The target is a VapC family toxin of a type II toxin-antitoxin system from Treponema sp.

Target sequence: MQSIYLLDTNIVSEITKLKPEQKVLNRIYKARNISCISSVGFDEMLYGVKKLPSCKKKDDLFSFCVDFIQSNFEIVPFDLHASWIHSDIRQRLESKGKKAPLADSMIAATAIANNLVLVTRNTKDFDEIKEVSTLMVENWFE

Starting nanobody, numbered sequentially along the chain: DVQLQASGGGSVQAGGSLRLSCVASQNVSSFILIGWYRQVPGSQRERVALIWGDSTDYAGSVEGRFTISRDNAKNSIYLQMNNLKPEDSAVYYCRAQSDSDYWGQGTQVTVSS

Backbone model:
Amino acid sequence: MQSIYLLDTNIVSEITKLKPEQKVLNRIYKARNISCISSVGFDEMLYGVKKLPSCKKKDDLFSFCVDFIQSNFEIVPFDLHASWIHSDIRQRLESKGKKAPLADSMIAATAIANNLVLVTRNTKDFDEIKEVSTLMVENWFE
Amino acid sequence: DVQLQASGGGSVQAGGSLRLSCVASQNVSSFILIGWYRQVPGSQRERVALIWGDSTDYAGSVEGRFTISRDNAKNSIYLQMNNLKPEDSAVYYCRAQSDSDYWGQGTQVTVSS
Repeated sequence: MQSIYLLDTNIVSEITKLKPEQKVLNRIYKARNISCISSVGFDEMLYGVKKLPSCKKKDDLFSFCVDFIQSNFEIVPFDLHASWIHSDIRQRLESKGKKAPLADSMIAATAIANNLVLVTRNTKDFDEIKEVSTLMVENWFE
Repeated sequence: DVQLQASGGGSVQAGGSLRLSCVASQNVSSFILIGWYRQVPGSQRERVALIWGDSTDYAGSVEGRFTISRDNAKNSIYLQMNNLKPEDSAVYYCRAQSDSDYWGQGTQVTVSS
């Protein structure tokens, strides 16, 4: 089955929350078999966990990243196709005097390269990228 | 409206086992996420184990020792707790989520050294 959605990791973390937004949790569940995660997003999440001091929270977050996310979602790589798209996005932003965090533009390029809709809570972070690309973005909290 | 009734807690020595049960008033197969959480006084509830669709998730502190399962015919969720440690002492709550979020009343687990 081909994926439609590229989920930002802050969307997926709703599964573990004590007080989740129920409509978002329901939407993740209904879309679970057509959703995937960016390798760039996974890297950032895993790095954040690895930086934590040794504690129960670190162990619990690590098991979620390694066991749960990888078991339930395809991890889509930043590949050559995404590289061509990413370099175009960066050049177009710079030509307008704009700049995006490298991780955000790489995630956007991954989504475009694989014909995926990026799902994120932070849609404003992608507004300028959308102006110079074909990126489709949804916010399931809205 | 859904009612969740948790049971099976009690006192046990370290290294022992307990099996927690949670009976739902409605079909457990209709929930998108079901699980067990625990709380010690002065702390927030923390995730112990979840079933999400056909997948399970365990907190790192219990992995390999605890097993979550469900029995759709009995509308029940279980937590098999093996090799218990004093730090596992807490009130354990079952949880079920669909369009709404439901919690059981809790069952006390006490592990003595």

Nothing here has been measured: every structure and every effect on binding is a computed prediction.

The first variant is D57K, in CDR2, and its predicted effect on binding is strongly favorable. The original Asp57 rests against the target's Phe68 alone. Lys57 lies along the target's Ser63, Phe64, Asp67 and Phe68 and forms a salt bridge with Asp67. Lysine probably suits this helix twice over, with methylenes to cover the aromatic rings and a positive tip beside an acid. Other contacts shift too, with the binder's Arg47 gaining a salt bridge to the target's Asp60. This variant becomes the current lead.

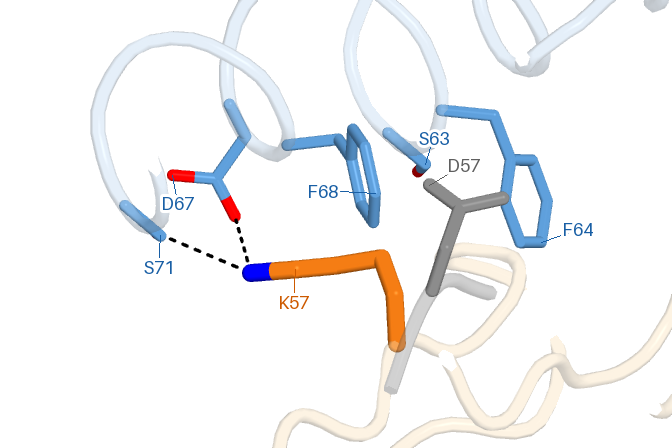
D57K beside the target's Ser63, Phe64, Asp67, Phe68 and Ser71, with the old side chain in gray, the new one in orange and target residues in blue. These views use one predicted model apiece and draw its polar contacts as dashes; the text goes by what most predictions agree on, which may be fewer bonds.

With I32D, in CDR1, the binder is expected to bind much less tightly. Ile32 sits against Leu25, Asn26 and Tyr29 on another target helix, whereas the aspartate variant cannot be placed on the target with confidence. The likely cause is that a carboxylate is costly to strip of water, and this largely nonpolar patch offers no positive charge in return.

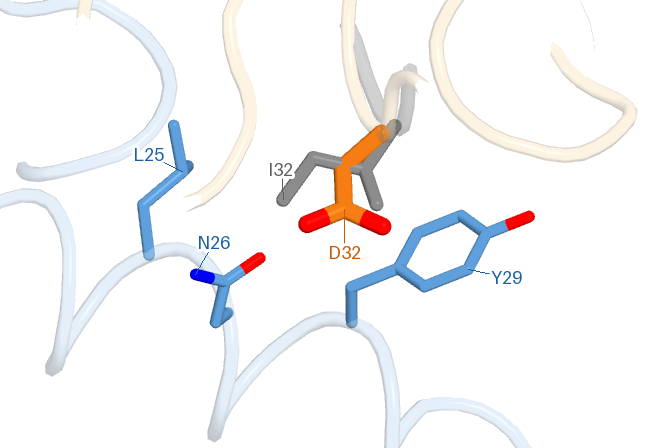
I32D, overlaid on the earlier design's pose, with the target's Leu25, Asn26 and Tyr29.

For I32F, predicted binding moves upward. Phe32 touches the same three target residues as the isoleucine, so the gain may come from a broad ring covering Leu25 and Tyr29 more fully. Nearby, the binder's Leu33 and Gln97 lose contact with the target's Leu25, while its Leu50 picks up the target's Phe68. Phe32 joins Lys57 in the current lead.

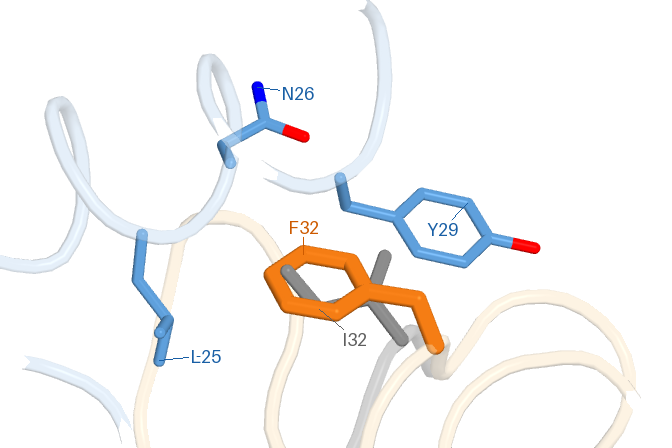
I32F with the target's Leu25, Asn26 and Tyr29.

S55Y, in CDR2, is predicted to be strongly unfavorable. Ser55 hydrogen-bonds to the target's Asn72, and with tyrosine there is no longer a reliable model of the complex. Both side chains carry a hydroxyl, but tyrosine holds it much farther from the backbone. It presumably overshoots the asparagine, and its ring may crowd the helix.

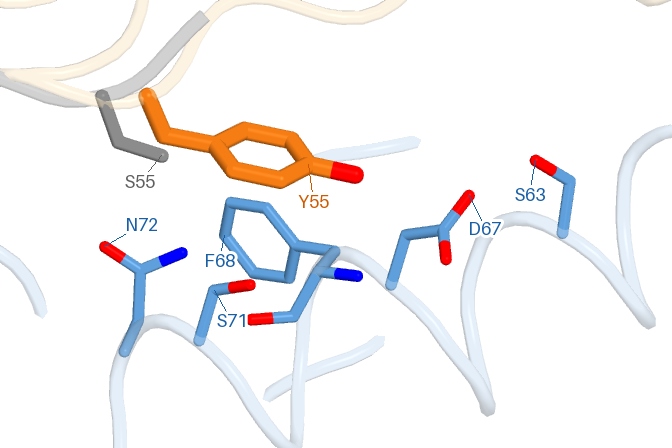
S55Y with the target's Ser63, Asp67, Phe68, Ser71 and Asn72.

With G53R, in the same loop, the binder should bind far more weakly, according to the prediction. Gly53 only grazes the target's Tyr29, and the arginine variant finds no convincing docking position. A small contact need not mean spare room. Glycine may let the loop approach closely, or adopt a backbone shape that helps the neighboring Trp52 nestle among the target's Ile15, Ile28, Tyr29 and Phe68.

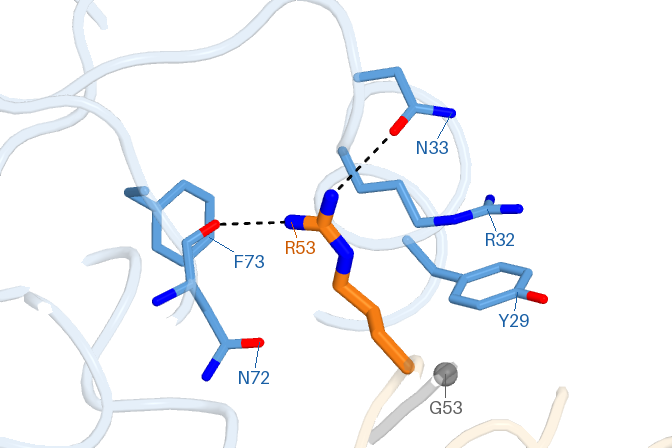
G53R with the target's Tyr29, Arg32, Asn33, Asn72 and Phe73.

G53E sends predicted binding sharply downward. The light touch of Gly53 on the target's Tyr29 again gives way to an uncertain placement, even though the target's Arg32 is nearby as a possible partner for an acid. Since opposite charges fare alike, bulk or backbone geometry is a better explanation than the sign of the charge. The glycine stays.

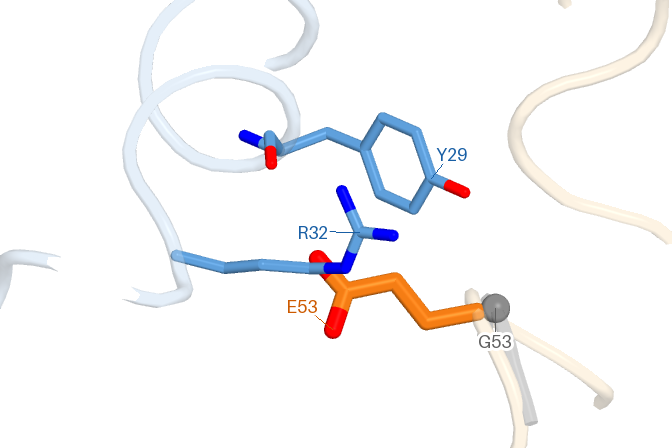
G53E, overlaid on the earlier design's pose, with the target's Tyr29 and Arg32.

The computed effect of K57A is heavily unfavorable. In the current lead, Lys57 lies against the target's Phe64, Asp67 and Phe68, pairs with the charge of Asp67 and hydrogen-bonds to Ser71. Alanine keeps only a glancing contact with Phe68. This suggests that the benefit of D57K goes beyond removing an acid, and that the lysine itself contributes. Length and charge are lost together here, so their shares cannot be separated.

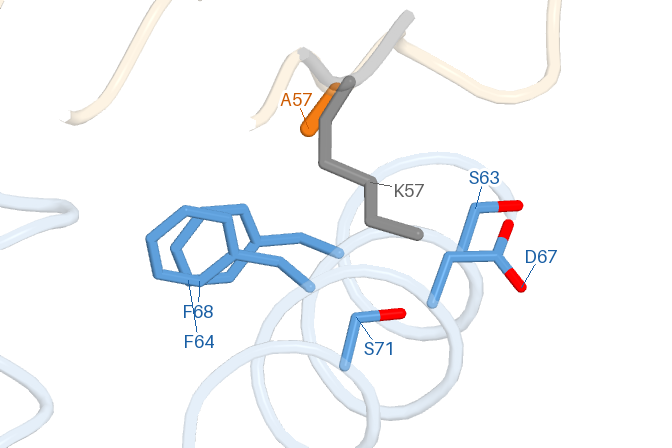
K57A with the target's Ser63, Phe64, Asp67, Phe68 and Ser71.

With Y58V, also in CDR2, tighter binding is expected. The local contacts do not explain this, since tyrosine and valine both just brush the target's Ser63 and Phe64. The differences lie elsewhere. The binder's Gly60 regains a backbone hydrogen bond to the target's Asp60, Leu33 returns to the target's Leu25, and Lys57 trades its hydrogen bond with Ser71 for contact with Ser63, while a couple of other contacts drop away. A β-branched valine might settle this stretch of the binder slightly differently, but that is conjecture. The current lead now carries Phe32, Lys57 and Val58.

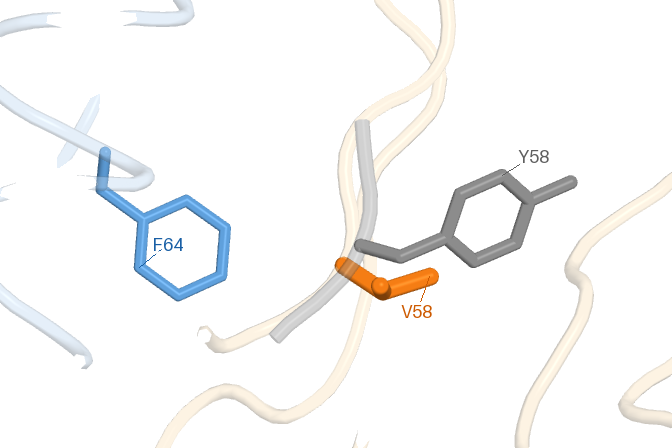
Y58V with the target's Phe64.

For L50D, at the start of CDR2, the predicted direction is steeply downward. Leu50 packs against the target's Phe64 and Phe68, and the aspartate variant has no dependable bound arrangement. The two side chains branch in a similar way, but aspartate would put a charge against aromatic rings in place of a good hydrophobic contact.

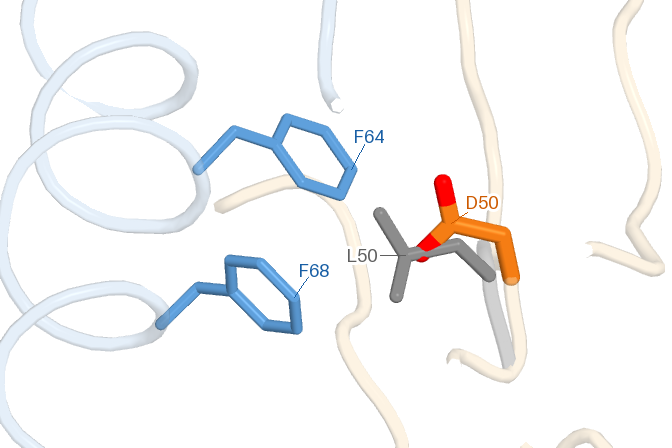
L50D, overlaid on the earlier design's pose, with the target's Phe64 and Phe68.

F32Y has essentially no predicted effect on binding. Tyr32 keeps the phenylalanine's contacts with the target's Leu25, Asn26 and Tyr29 and adds a hydrogen bond to the backbone of Asn26. The binder's Leu33 also reaches the target's Ile15. The new hydrogen bond may only repay the cost of taking the hydroxyl out of water, leaving the ring to do the useful work. The current lead keeps Phe32.

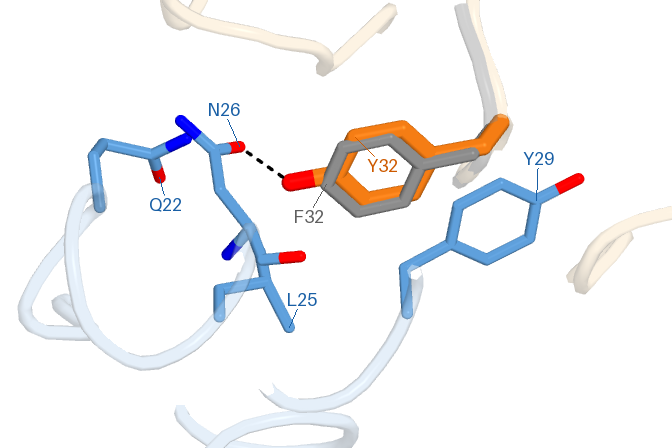
F32Y with the target's Gln22, Leu25, Asn26 and Tyr29.

With K57P, the binder is expected to hold the target much more loosely. Proline still touches the target's Phe64 and Phe68 but gives up the lysine's contacts with Ser63 and Asp67. The loss spreads: the binder's Arg47 and Gly60 lose hydrogen bonds to the target's Ile15 and Asp60, respectively, and Leu50 comes away from Phe68. Proline's constrained backbone may disturb the strand, and like aspartate and alanine it lacks the reach and positive charge of lysine.

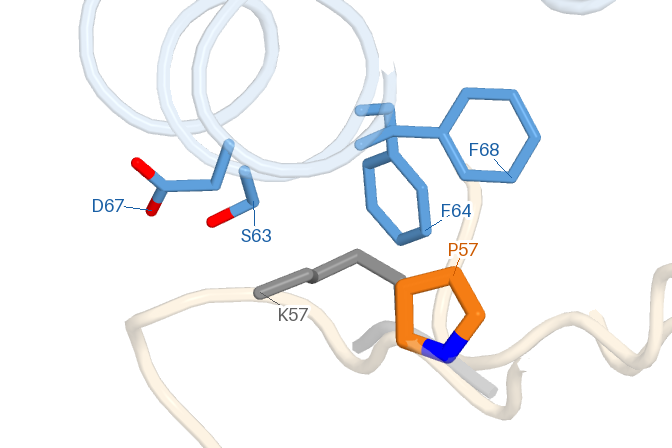
K57P with the target's Ser63, Phe64, Asp67 and Phe68.

In CDR3, Q97W lowers predicted binding by a wide margin. Gln97 hydrogen-bonds to the target's Gln22 and leans on Leu25, whereas the tryptophan variant leaves the binding geometry unresolved. A leucine neighbor might seem to invite a larger hydrophobic group. However, a rigid indole probably fits this space poorly, and it cannot reproduce the hydrogen bonding of a flexible amide.

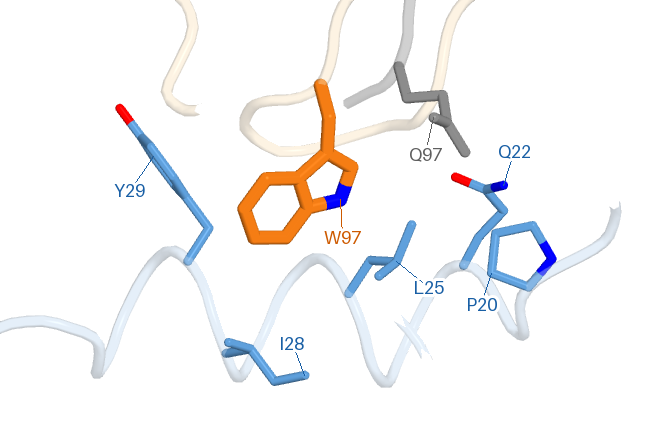
Q97W with the target's Pro20, Gln22, Leu25, Ile28 and Tyr29.

F32D is computed to be highly unfavorable. The ring that covers the target's Leu25, Asn26 and Tyr29 is gone, and no trustworthy complex emerges. This repeats the result of I32D in an improved background. With isoleucine workable and both aromatics better, the patch appears to need a substantial nonpolar surface.

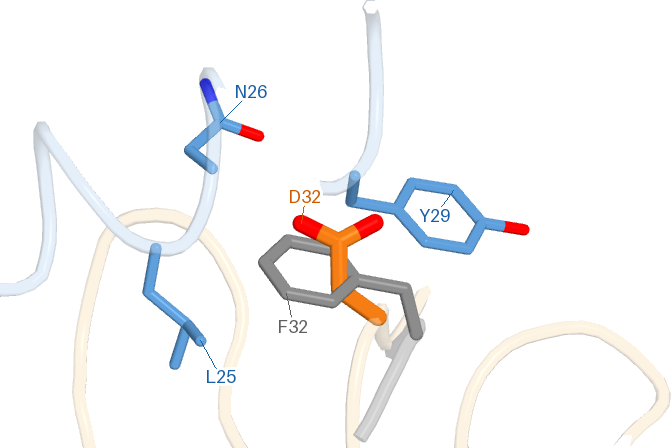
F32D, overlaid on the earlier design's pose, with the target's Leu25, Asn26 and Tyr29.

With R95Y, at the base of CDR3, the prediction is for far weaker binding. Arg95 hydrogen-bonds to the backbone of the target's Leu18, a loop residue that the binder's framework Tyr37 and Trp103 also touch. The tyrosine variant cannot be docked with any certainty. Arginine's long, flexible chain is well suited to delivering a donor to a backbone carbonyl, and a stiffer tyrosine probably cannot match that geometry.

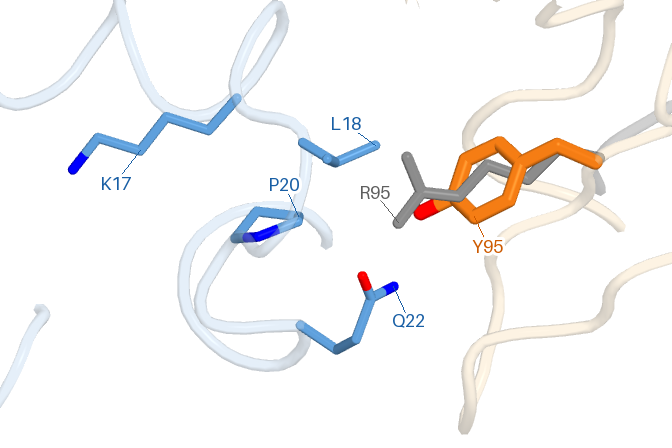
R95Y, overlaid on the earlier design's pose, with the target's Lys17, Leu18, Pro20 and Gln22.

For L50A, modelled binding falls steeply. Leu50 spans the target's Phe64 and Phe68, and trimming it to a methyl group leaves no well-defined complex. Alanine brings no charge, so burying an acid is unlikely to be the whole story of L50D. Both results fit a need for enough hydrophobic bulk to fill the space against the two rings.

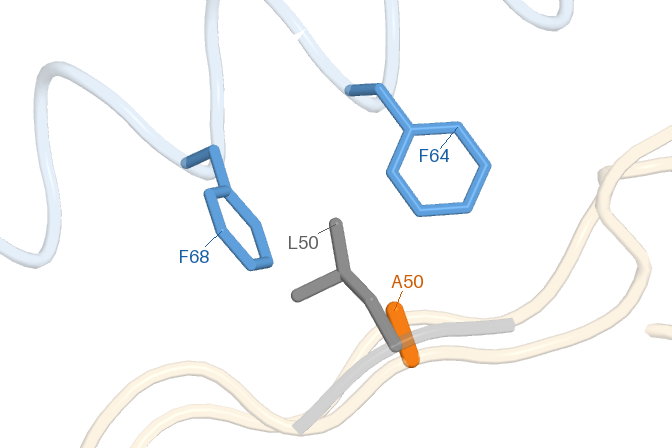
L50A with the target's Phe64 and Phe68.

The best design overall combines D57K, I32F and Y58V. It is predicted to bind far better than the starting nanobody, and its interface is modelled with confidence.

Final sequence: DVQLQASGGGSVQAGGSLRLSCVASQNVSSFFLIGWYRQVPGSQRERVALIWGDSTKVAGSVEGRFTISRDNAKNSIYLQMNNLKPEDSAVYYCRAQSDSDYWGQGTQVTVSS

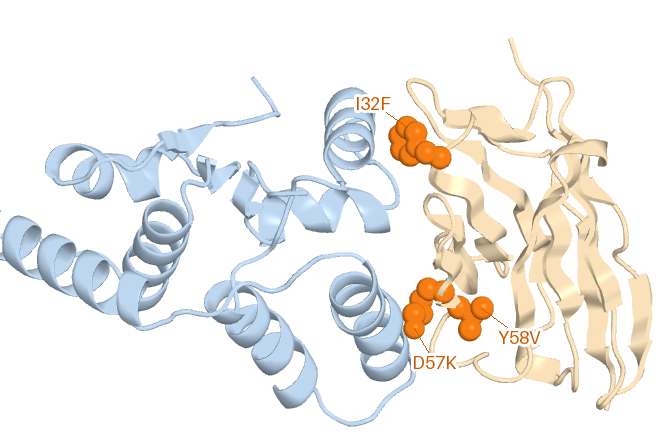
The whole final complex, with the target in pale blue, the binder in pale orange and the side chains that differ from the start as orange spheres.

The predictions favor a binder that covers two hydrophobic patches on the target's helices. Against the target's Leu25 and Tyr29, they prefer an aromatic ring at binder position 32, with phenylalanine and tyrosine about equal. Against the target's Phe64 and Phe68, they favor a full-sized hydrophobe such as Leu50, with the long, positive Lys57 reaching alongside toward the target's Asp67. The salt bridge there is absent from the final model, so the lysine's packing may matter as much as its charge. The binder's Trp52 touches both patches, though its importance is untested, and valine is preferred to tyrosine at binder position 58 for reasons that remain unclear.

Around this core, the predictions favor keeping polar side chains of the right reach: the binder's Ser55 for the target's Asn72, Gln97 for Gln22, and Arg95 for the backbone of Leu18. In the binder, they argue against acids at 32, 50 and 57, against shortening 50 or 57, against proline at 57, against large charged residues in place of Gly53, and against bulky aromatics at 55, 95 and 97.